# A nanobody against a Pseudoalteromonas DUF3775 protein

Let's start with a phenylalanine. It sits on a helix of today's target, a DUF3775 domain-containing protein from Pseudoalteromonas, in a site that also offers a row of leucines and two loops bearing acidic residues. Our binder is a nanobody of 124 residues.

Here is the target: MNKQQALAEFVTFGPHKAQALNILLSDNSAVSLAISKAMLSVVLAKYLSGEIDEDELENWAGFVELRDEVDCTLIEDYLYALNNPELMGGINLDSIGNMLKLIKG

And here is the starting nanobody: QVQLVESGGGLVQTGDSLRLSCAASGRTSSTFLMGWFRQAPGKERELVAAIYAGSGSSYYADFAKGRFTISRDNAKNMLYLRMSSLKPEDTAVYYCAAISNSGGGSSLRDIAYWGQGTQVTVSS

A model of the two together, with the target as the first chain:
Amino acid sequence: MNKQQALAEFVTFGPHKAQALNILLSDNSAVSLAISKAMLSVVLAKYLSGEIDEDELENWAGFVELRDEVDCTLIEDYLYALNNPELMGGINLDSIGNMLKLIKG
Amino acid sequence: QVQLVESGGGLVQTGDSLRLSCAASGRTSSTFLMGWFRQAPGKERELVAAIYAGSGSSYYADFAKGRFTISRDNAKNMLYLRMSSLKPEDTAVYYCAAISNSGGGSSLRDIAYWGQGTQVTVSS
């Protein structure tokens, strides 16, 4: 996989994240990834299924917001809420379920 | 900033078990992921195993599946790698690593923290 594919794999908690992390930390080339609503939906679904918990989702939101390599413009309102969870009454199954509905609807 | 110190390496025989330890200190609260990497002479550094800070979900490189176990003790800020059924091919310097926002950098490389490494040598 190339570096852009590796970044996408890593930020979506993908099944090949071990290979992706190796590429990201060893390859010095420039990369840029725009996080789509579809990618965000994958991450939110992994929270809802229990694959990642609320701390992991909060850490993810902070991580992607601050990366030079990651363009969050397409999801910025959702990311703002994830980084300020009091605005949703916290990160829980109801608030993230509602967020996922808004993305799909 | 996060500081990482590995220990537990050494010379062992094929088939032996060994546990590596990594002590984490500093600003550990923003740690997203911790892991073990290894580098054999003349080869590129490669992931062995990683563990997410929250749920403790872990994943492994193919060569490590079934033989190595990553675990974490949050109360002690310790990361472990239990290695069993060791082979000469496992000979490498093993590094503890963390990905953490505690350093204020914005590049992926600027948020990766590395220990000094611990040598594991598996003789035939």
């Amino acid at each position: 996989m190339n570096k852009q594919q590796a970044l996408a794999e890593f930020v979506t908690f993908g099944p090949h994240k071990a290979q992706a992390l190796n590429i990201l930390l060893s390859d010095n080339s420039a990369v840029s990834l725009a996080i789509s609503k579809a990618m965000l939906s994958v991450v939110l679904a992994k929270y809802l299924s229990g694959e990642i918990d609320e701390d992991e989702l909060e850490n993810w939101a902070g991580f992607v917001e601050l990366r030079d390599e990651v363009d969050c413009t397409l999801i910025e309102d959702y990311l703002y809420a994830l980084n300020n969870p009091e605005l949703m009454g916290g990160i829980n199954l109801d608030s993230i379920g509602n967020m996922l509905k808004l993305i799909k609807g | 900033q996060v500081q990482l110190v590995e220990s537990g390496g050494g010379l062992v025989q094929t088939g032996d078990s060994l546990r590596l330890s990594c002590a984490a200190s500093g600003r550990t609260s923003s740690t997203f992921l911790m892991g073990w990497f290894r580098q054999a002479p003349g080869k590129e550094r490669e992931l062995v195993a990683a563990i997410y800070a929250g749920s403790g979900s872990s994943y492994y490189a193919d060569f490590a599946k079934g033989r190595f176990t990553i675990s974490r003790d949050n109360a002690k800020n310790m990361l472990y790698l239990r290695m069993s059924s060791l082979k000469p091919e496992d000979t490498a310097v093993y590094y503890c690593a963390a990905i953490s926002n505690s350093g204020g950098g914005s590049s992926l490389r600027d948020i990766a923290y590395w220990g000094q490494g611990t040598q594991v040598t598996v003789s035939s």

Every structure and binding effect I describe is inferred by computation, and none is observed in an experiment. Numbering runs sequentially along each chain, with no antibody scheme, which makes our phenylalanine the target's Phe63. Mutations are always in the nanobody, and each mutant is built on and compared with the best design so far, the reference.

## CDR1 and the target's aromatic residues

So, F32L versus the reference: the mutant is predicted to bind more weakly. The nanobody's Phe32 rests against target Phe10, Phe13, Asn59 and Trp60. Leucine keeps Asn59 and picks up Phe63, but leaves the other three rings. I infer that a broad aromatic side chain fills this space better.

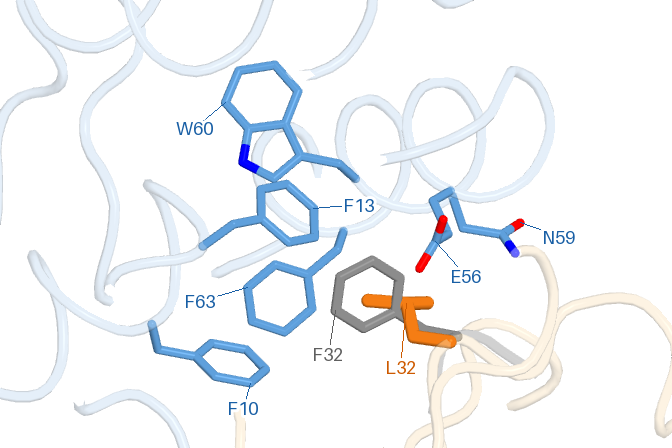
F32L with target Phe10, Phe13, Asn59, Trp60 and Phe63, showing the old side chain in gray, the new in orange and target residues in blue. Throughout, dashed lines are the polar contacts of just the one model drawn; the text goes by what most predictions agree on, which may be fewer bonds.

Next door, the computed effect of L33G is reduced engagement of the target. Leu33 only grazes target Phe10 and Leu21, yet with glycine there is no reliable pose. Such light contact hardly explains that; perhaps the leucine also supports the nanobody's own structure.

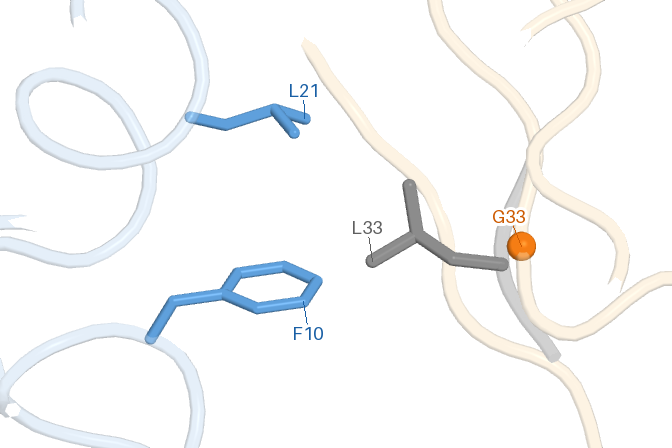
L33G with target Phe10 and Leu21.

## CDR3 along Phe63 and Arg67

The way I read the prediction, L108N is a loss for binding. Leu108 lies against target Leu24, Phe63 and Glu69, and its backbone hydrogen-bonds to Glu69. Asparagine has only a backbone bond to Arg67, and the neighboring serines lose their bonds to target Asp68 and Glu69. A polar amide probably cannot anchor the loop on this greasy surface.

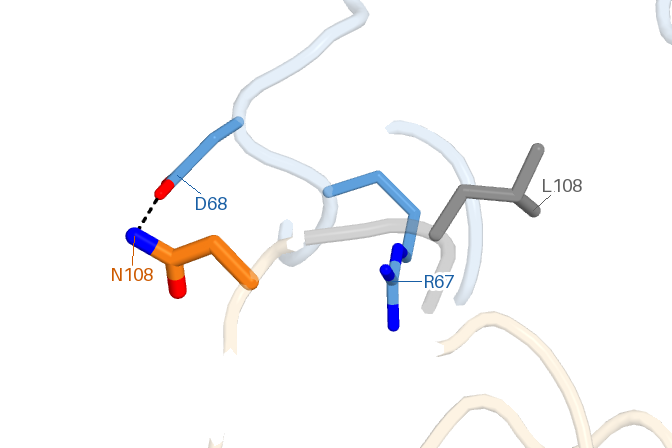
L108N with target Arg67 and Asp68, the old binder laid onto the new pose.

I111L likely favors complex formation, according to the modelling. Both isomers touch target Phe63 and Arg67, so the partners alone don't tell us why. Nearby, the nanobody's Leu33, Leu47 and Asn101 gain packing while Phe32 and Tyr52 lose some. Moving the side chain's branch may let the surfaces settle differently. This mutant becomes the reference.

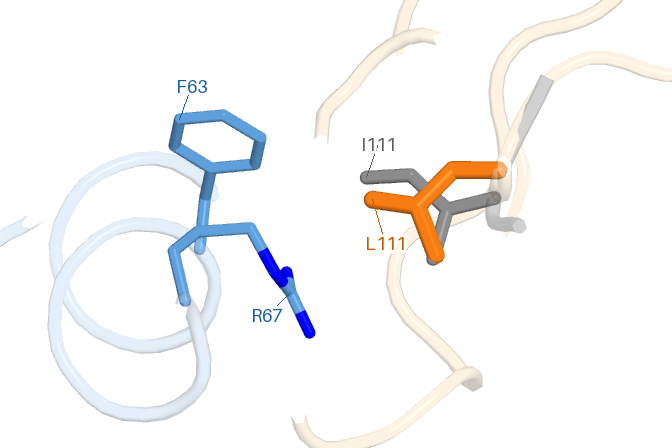
I111L with target Phe63 and Arg67.

The N101G mutant, set against that reference, is a weaker predicted binder. Asn101 leans on target Phe63 and hydrogen-bonds to its backbone, whereas glycine merely brushes Arg67. Losing the amide, and perhaps loosening the loop, would account for it.

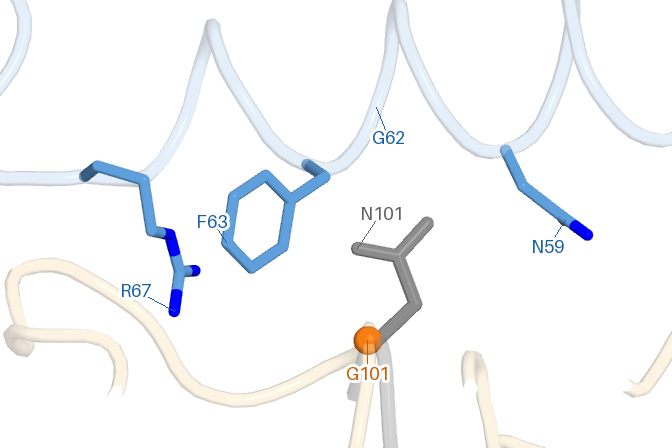
N101G with target Asn59, Gly62, Phe63 and Arg67.

Now I99V together with G104W, versus the reference: predicted binding is much weaker. Ile99 touches target Leu25, while the shorter valine makes no lasting contact. Tryptophan settles on target Leu66, which Gly104 hardly reaches, but the nanobody's Leu47 loses target Leu21. We cannot say which mutation is responsible.

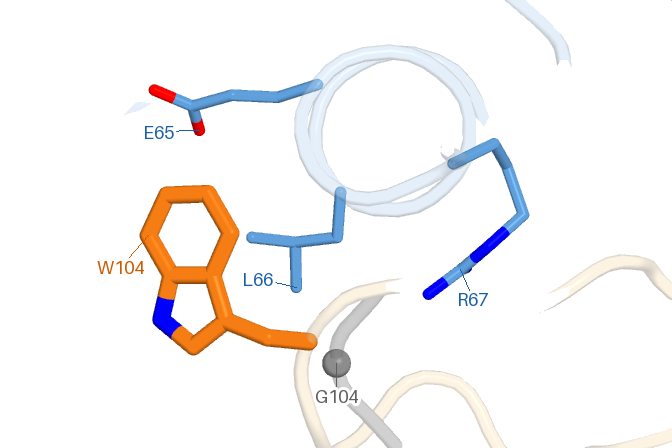
G104W with target Glu65, Leu66 and Arg67.

For S57G with S106A, modelled engagement is reduced. Position 57, over in CDR2, just skims target Glu56 either way. Ser106 has a backbone hydrogen bond to target Arg67, and alanine is left with a faint touch on Asp68. That lost bond may matter, but so may a more flexible CDR2.

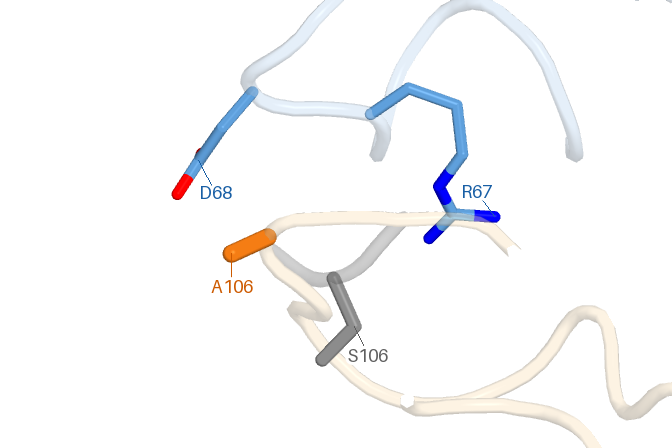
S106A with target Arg67 and Asp68.

As I see it, S58A with L111I is a large predicted loss. Neither residue at 58 holds a contact, and position 111 keeps target Phe63 and Arg67. However, the nanobody's Leu33 and Leu47 both come away from target Leu21, and Leu33 also leaves Phe10. That fits the earlier preference for leucine at 111, though S58A may contribute.

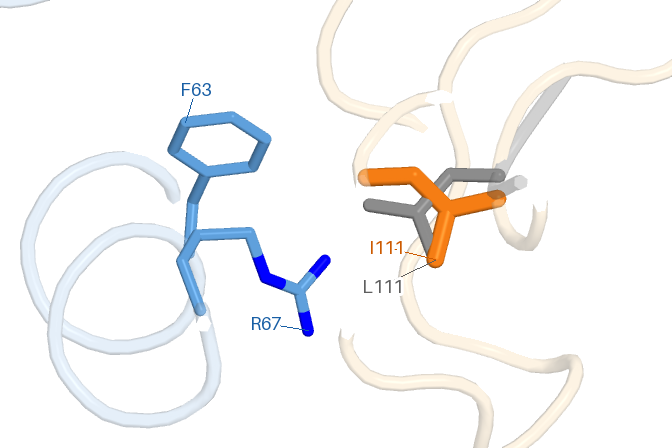
L111I with target Phe63 and Arg67.

## CDR2, the acidic patch and the CDR3 side

S57R is expected to favor complex formation. Where serine scarcely reaches target Glu56, arginine forms a salt bridge with it, lies along Glu51 and hydrogen-bonds to the backbone of Gly50 and Glu51. A long, positive side chain plausibly suits this acidic corner. Arg57 joins Leu111 in the reference.

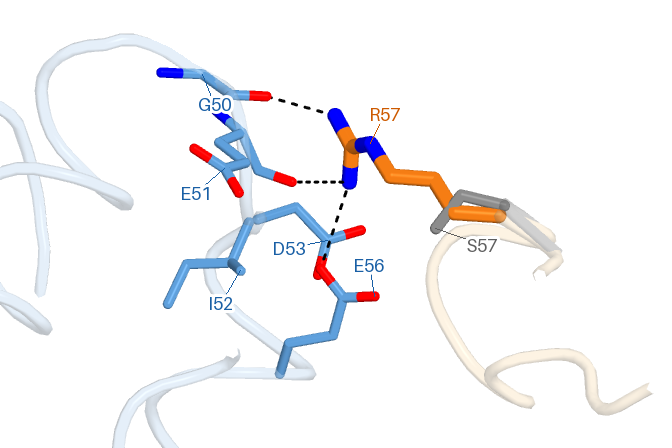
S57R with target Gly50, Glu51, Asp53 and Glu56.

Back in CDR3, the L111Q mutant is a weaker binder than the reference in the calculation. Leucine covers target Phe63 and Arg67; glutamine gives up the ring and only grazes the arginine. The position seems to want a nonpolar side chain, with shape deciding between the two isomers.

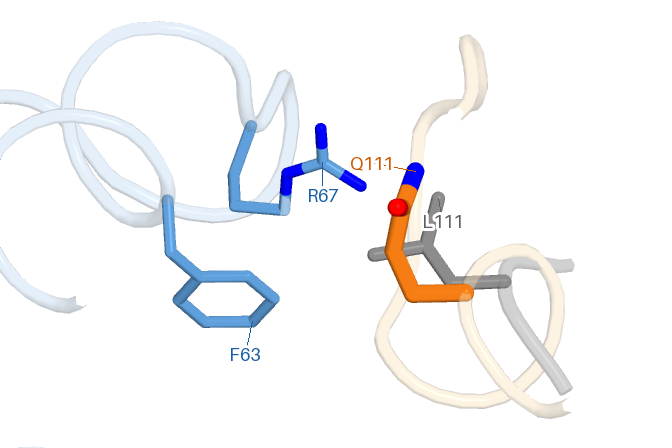
L111Q with target Phe63 and Arg67.

So, S55D plus S107R versus the reference: the mutant is predicted to bind far more weakly. Ser55 hydrogen-bonds to target Glu56, and Ser107 rests on target Glu69. The mutant has no dependable pose, so there are no new contacts to inspect. An aspartate facing acidic residues could be repelled, but the bulky arginine might also be responsible.

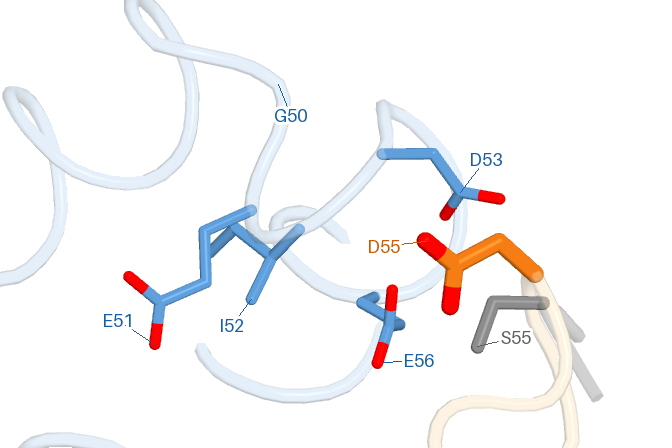
S55D with target Glu51, Asp53 and Glu56.

With G54S, computed engagement is comparable to the reference. Glycine sits at the fringe of target Asp53 and Asp55, and serine hydrogen-bonds to both, while the nanobody's Phe32 loses target Phe10. New bonds need not pay, perhaps because they replace bonds to water. We keep Gly54.

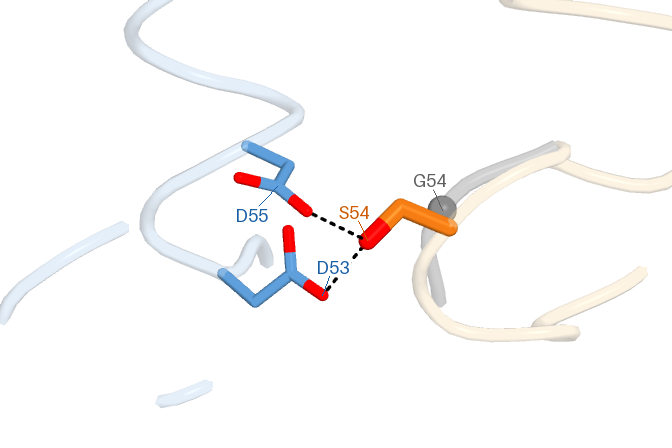
G54S with target Asp53 and Asp55.

To my eye, the prediction makes R57D a large loss. Arginine's salt bridge to target Glu56 and its backbone bonds to Gly50 and Glu51 give way to a complex with no trustworthy pose. Aspartate is short and negative, so it probably both lacks the reach and repels the patch.

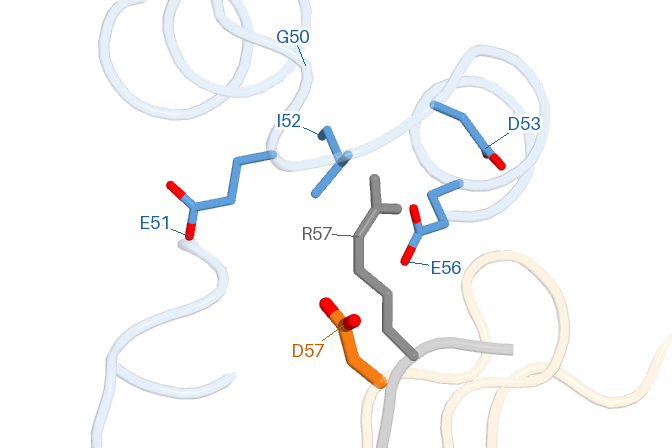
R57D with target Gly50, Glu51, Asp53 and Glu56.

R57K with S107T likely favors complex formation in the model. Lysine keeps the bonds to the backbone of target Gly50 and Glu51, but drops the salt bridge and the packing on Glu51. Threonine, like serine, rests on target Glu69. These contacts don't explain the gain, and neither mutation can take the credit alone. Both enter the reference.

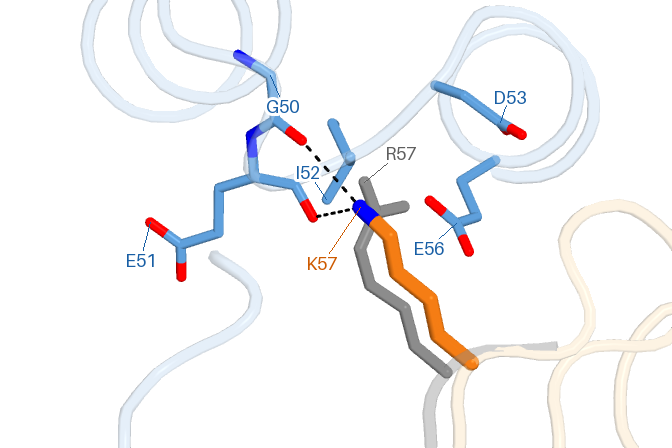
R57K with target Gly50, Glu51, Asp53 and Glu56.

## Around Asn59, Phe63 and Phe13

The N101L mutant, set against this reference, is a much weaker predicted binder. Here Asn101 touches target Phe63 and hydrogen-bonds to Arg67 and the backbone of Asn59. Leucine contacts Gly62 and Phe63 but makes neither bond. Since glycine also fares worse, I infer that this position needs hydrogen bonding as well as bulk.

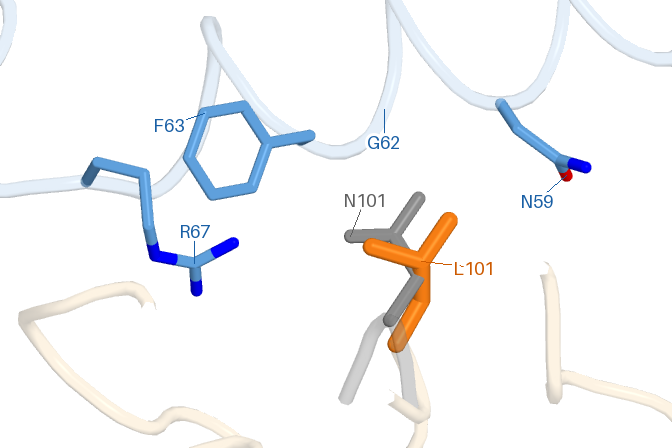
N101L with target Asn59, Gly62, Phe63 and Arg67.

Then Y52I versus the reference: modelled binding is far weaker. Tyr52 spans target Phe13 and Glu56, and isoleucine retains only Glu56. The nanobody's Leu33, Lys57 and Trp114 each lose a contact too, suggesting that the ring helps seat the whole binder.

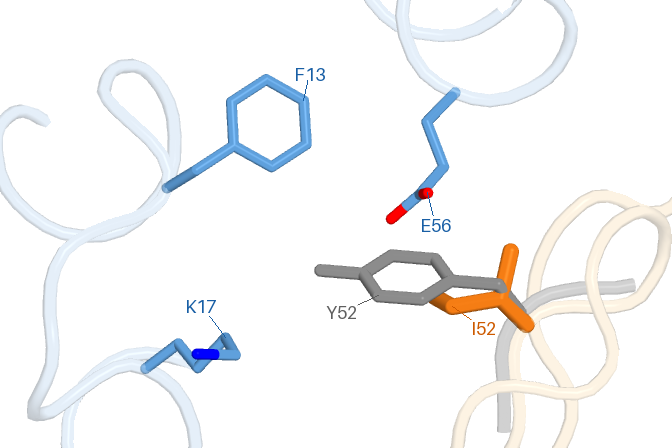
Y52I with target Phe13, Lys17 and Glu56.

For F32V, predicted engagement is sharply reduced. Phe32 now lies against target Asn59 and Phe63, and valine holds on to neither. Lys57 gains a salt bridge to target Glu56, but the nanobody's Leu33, Phe37 and Tyr52 all lose packing. As with leucine here, a smaller aliphatic side chain seems a poor substitute for the ring.

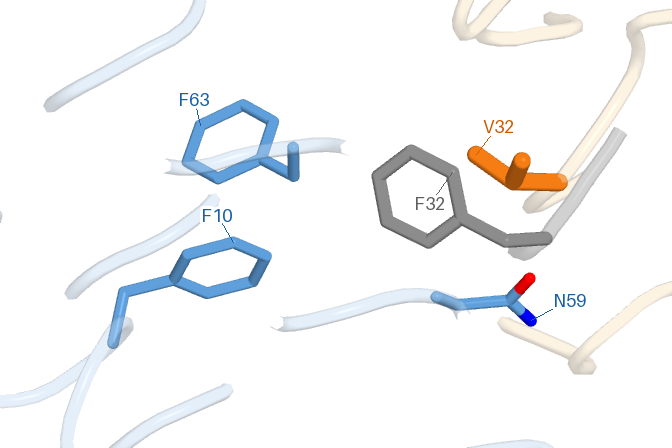
F32V with target Phe10, Asn59 and Phe63.

## What this surface wants

The best design carries I111L, S57K and S107T. It is predicted to bind far better than the starting nanobody, with a confidently modelled interface.

Here is its sequence: QVQLVESGGGLVQTGDSLRLSCAASGRTSSTFLMGWFRQAPGKERELVAAIYAGSGKSYYADFAKGRFTISRDNAKNMLYLRMSSLKPEDTAVYYCAAISNSGGGSTLRDLAYWGQGTQVTVSS

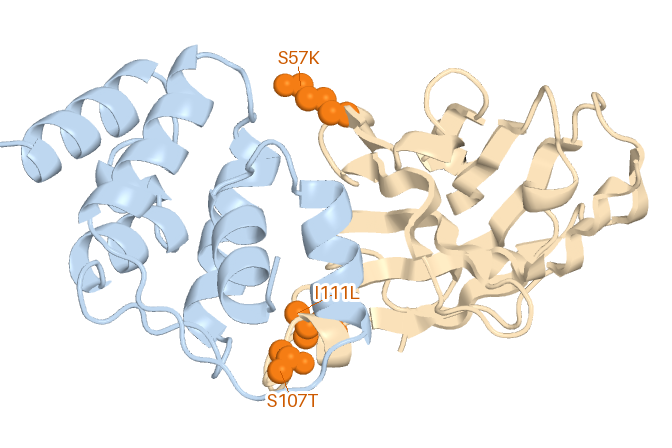
The whole final complex, with the target in pale blue, the binder in pale orange and side chains that differ from the start as orange spheres.

The predictions favor a nonpolar center. On the nanobody, that means leucines at 108 and 111 against target Phe63, leucine at 33 against Phe10 and Leu21, and aromatic rings at 32 and 52. The framework's Phe37, Leu47 and Trp114 cover target Leu21 and Leu25, though they are never varied here.

Around that center, they favor well-placed polar groups: asparagine at 101 for target Asn59 and Arg67, CDR3 backbone bonds to Arg67 and Asp68, and a long, positive side chain at 57 reaching the backbone of Gly50 and Glu51.

They disfavor smaller aliphatic residues at 32 and 52, polar amides at 108 and 111, glycine at 33, glycine or leucine at 101, and negative charge at 57, facing the acidic patch. And as G54S shows, extra hydrogen bonds alone need not improve predicted binding.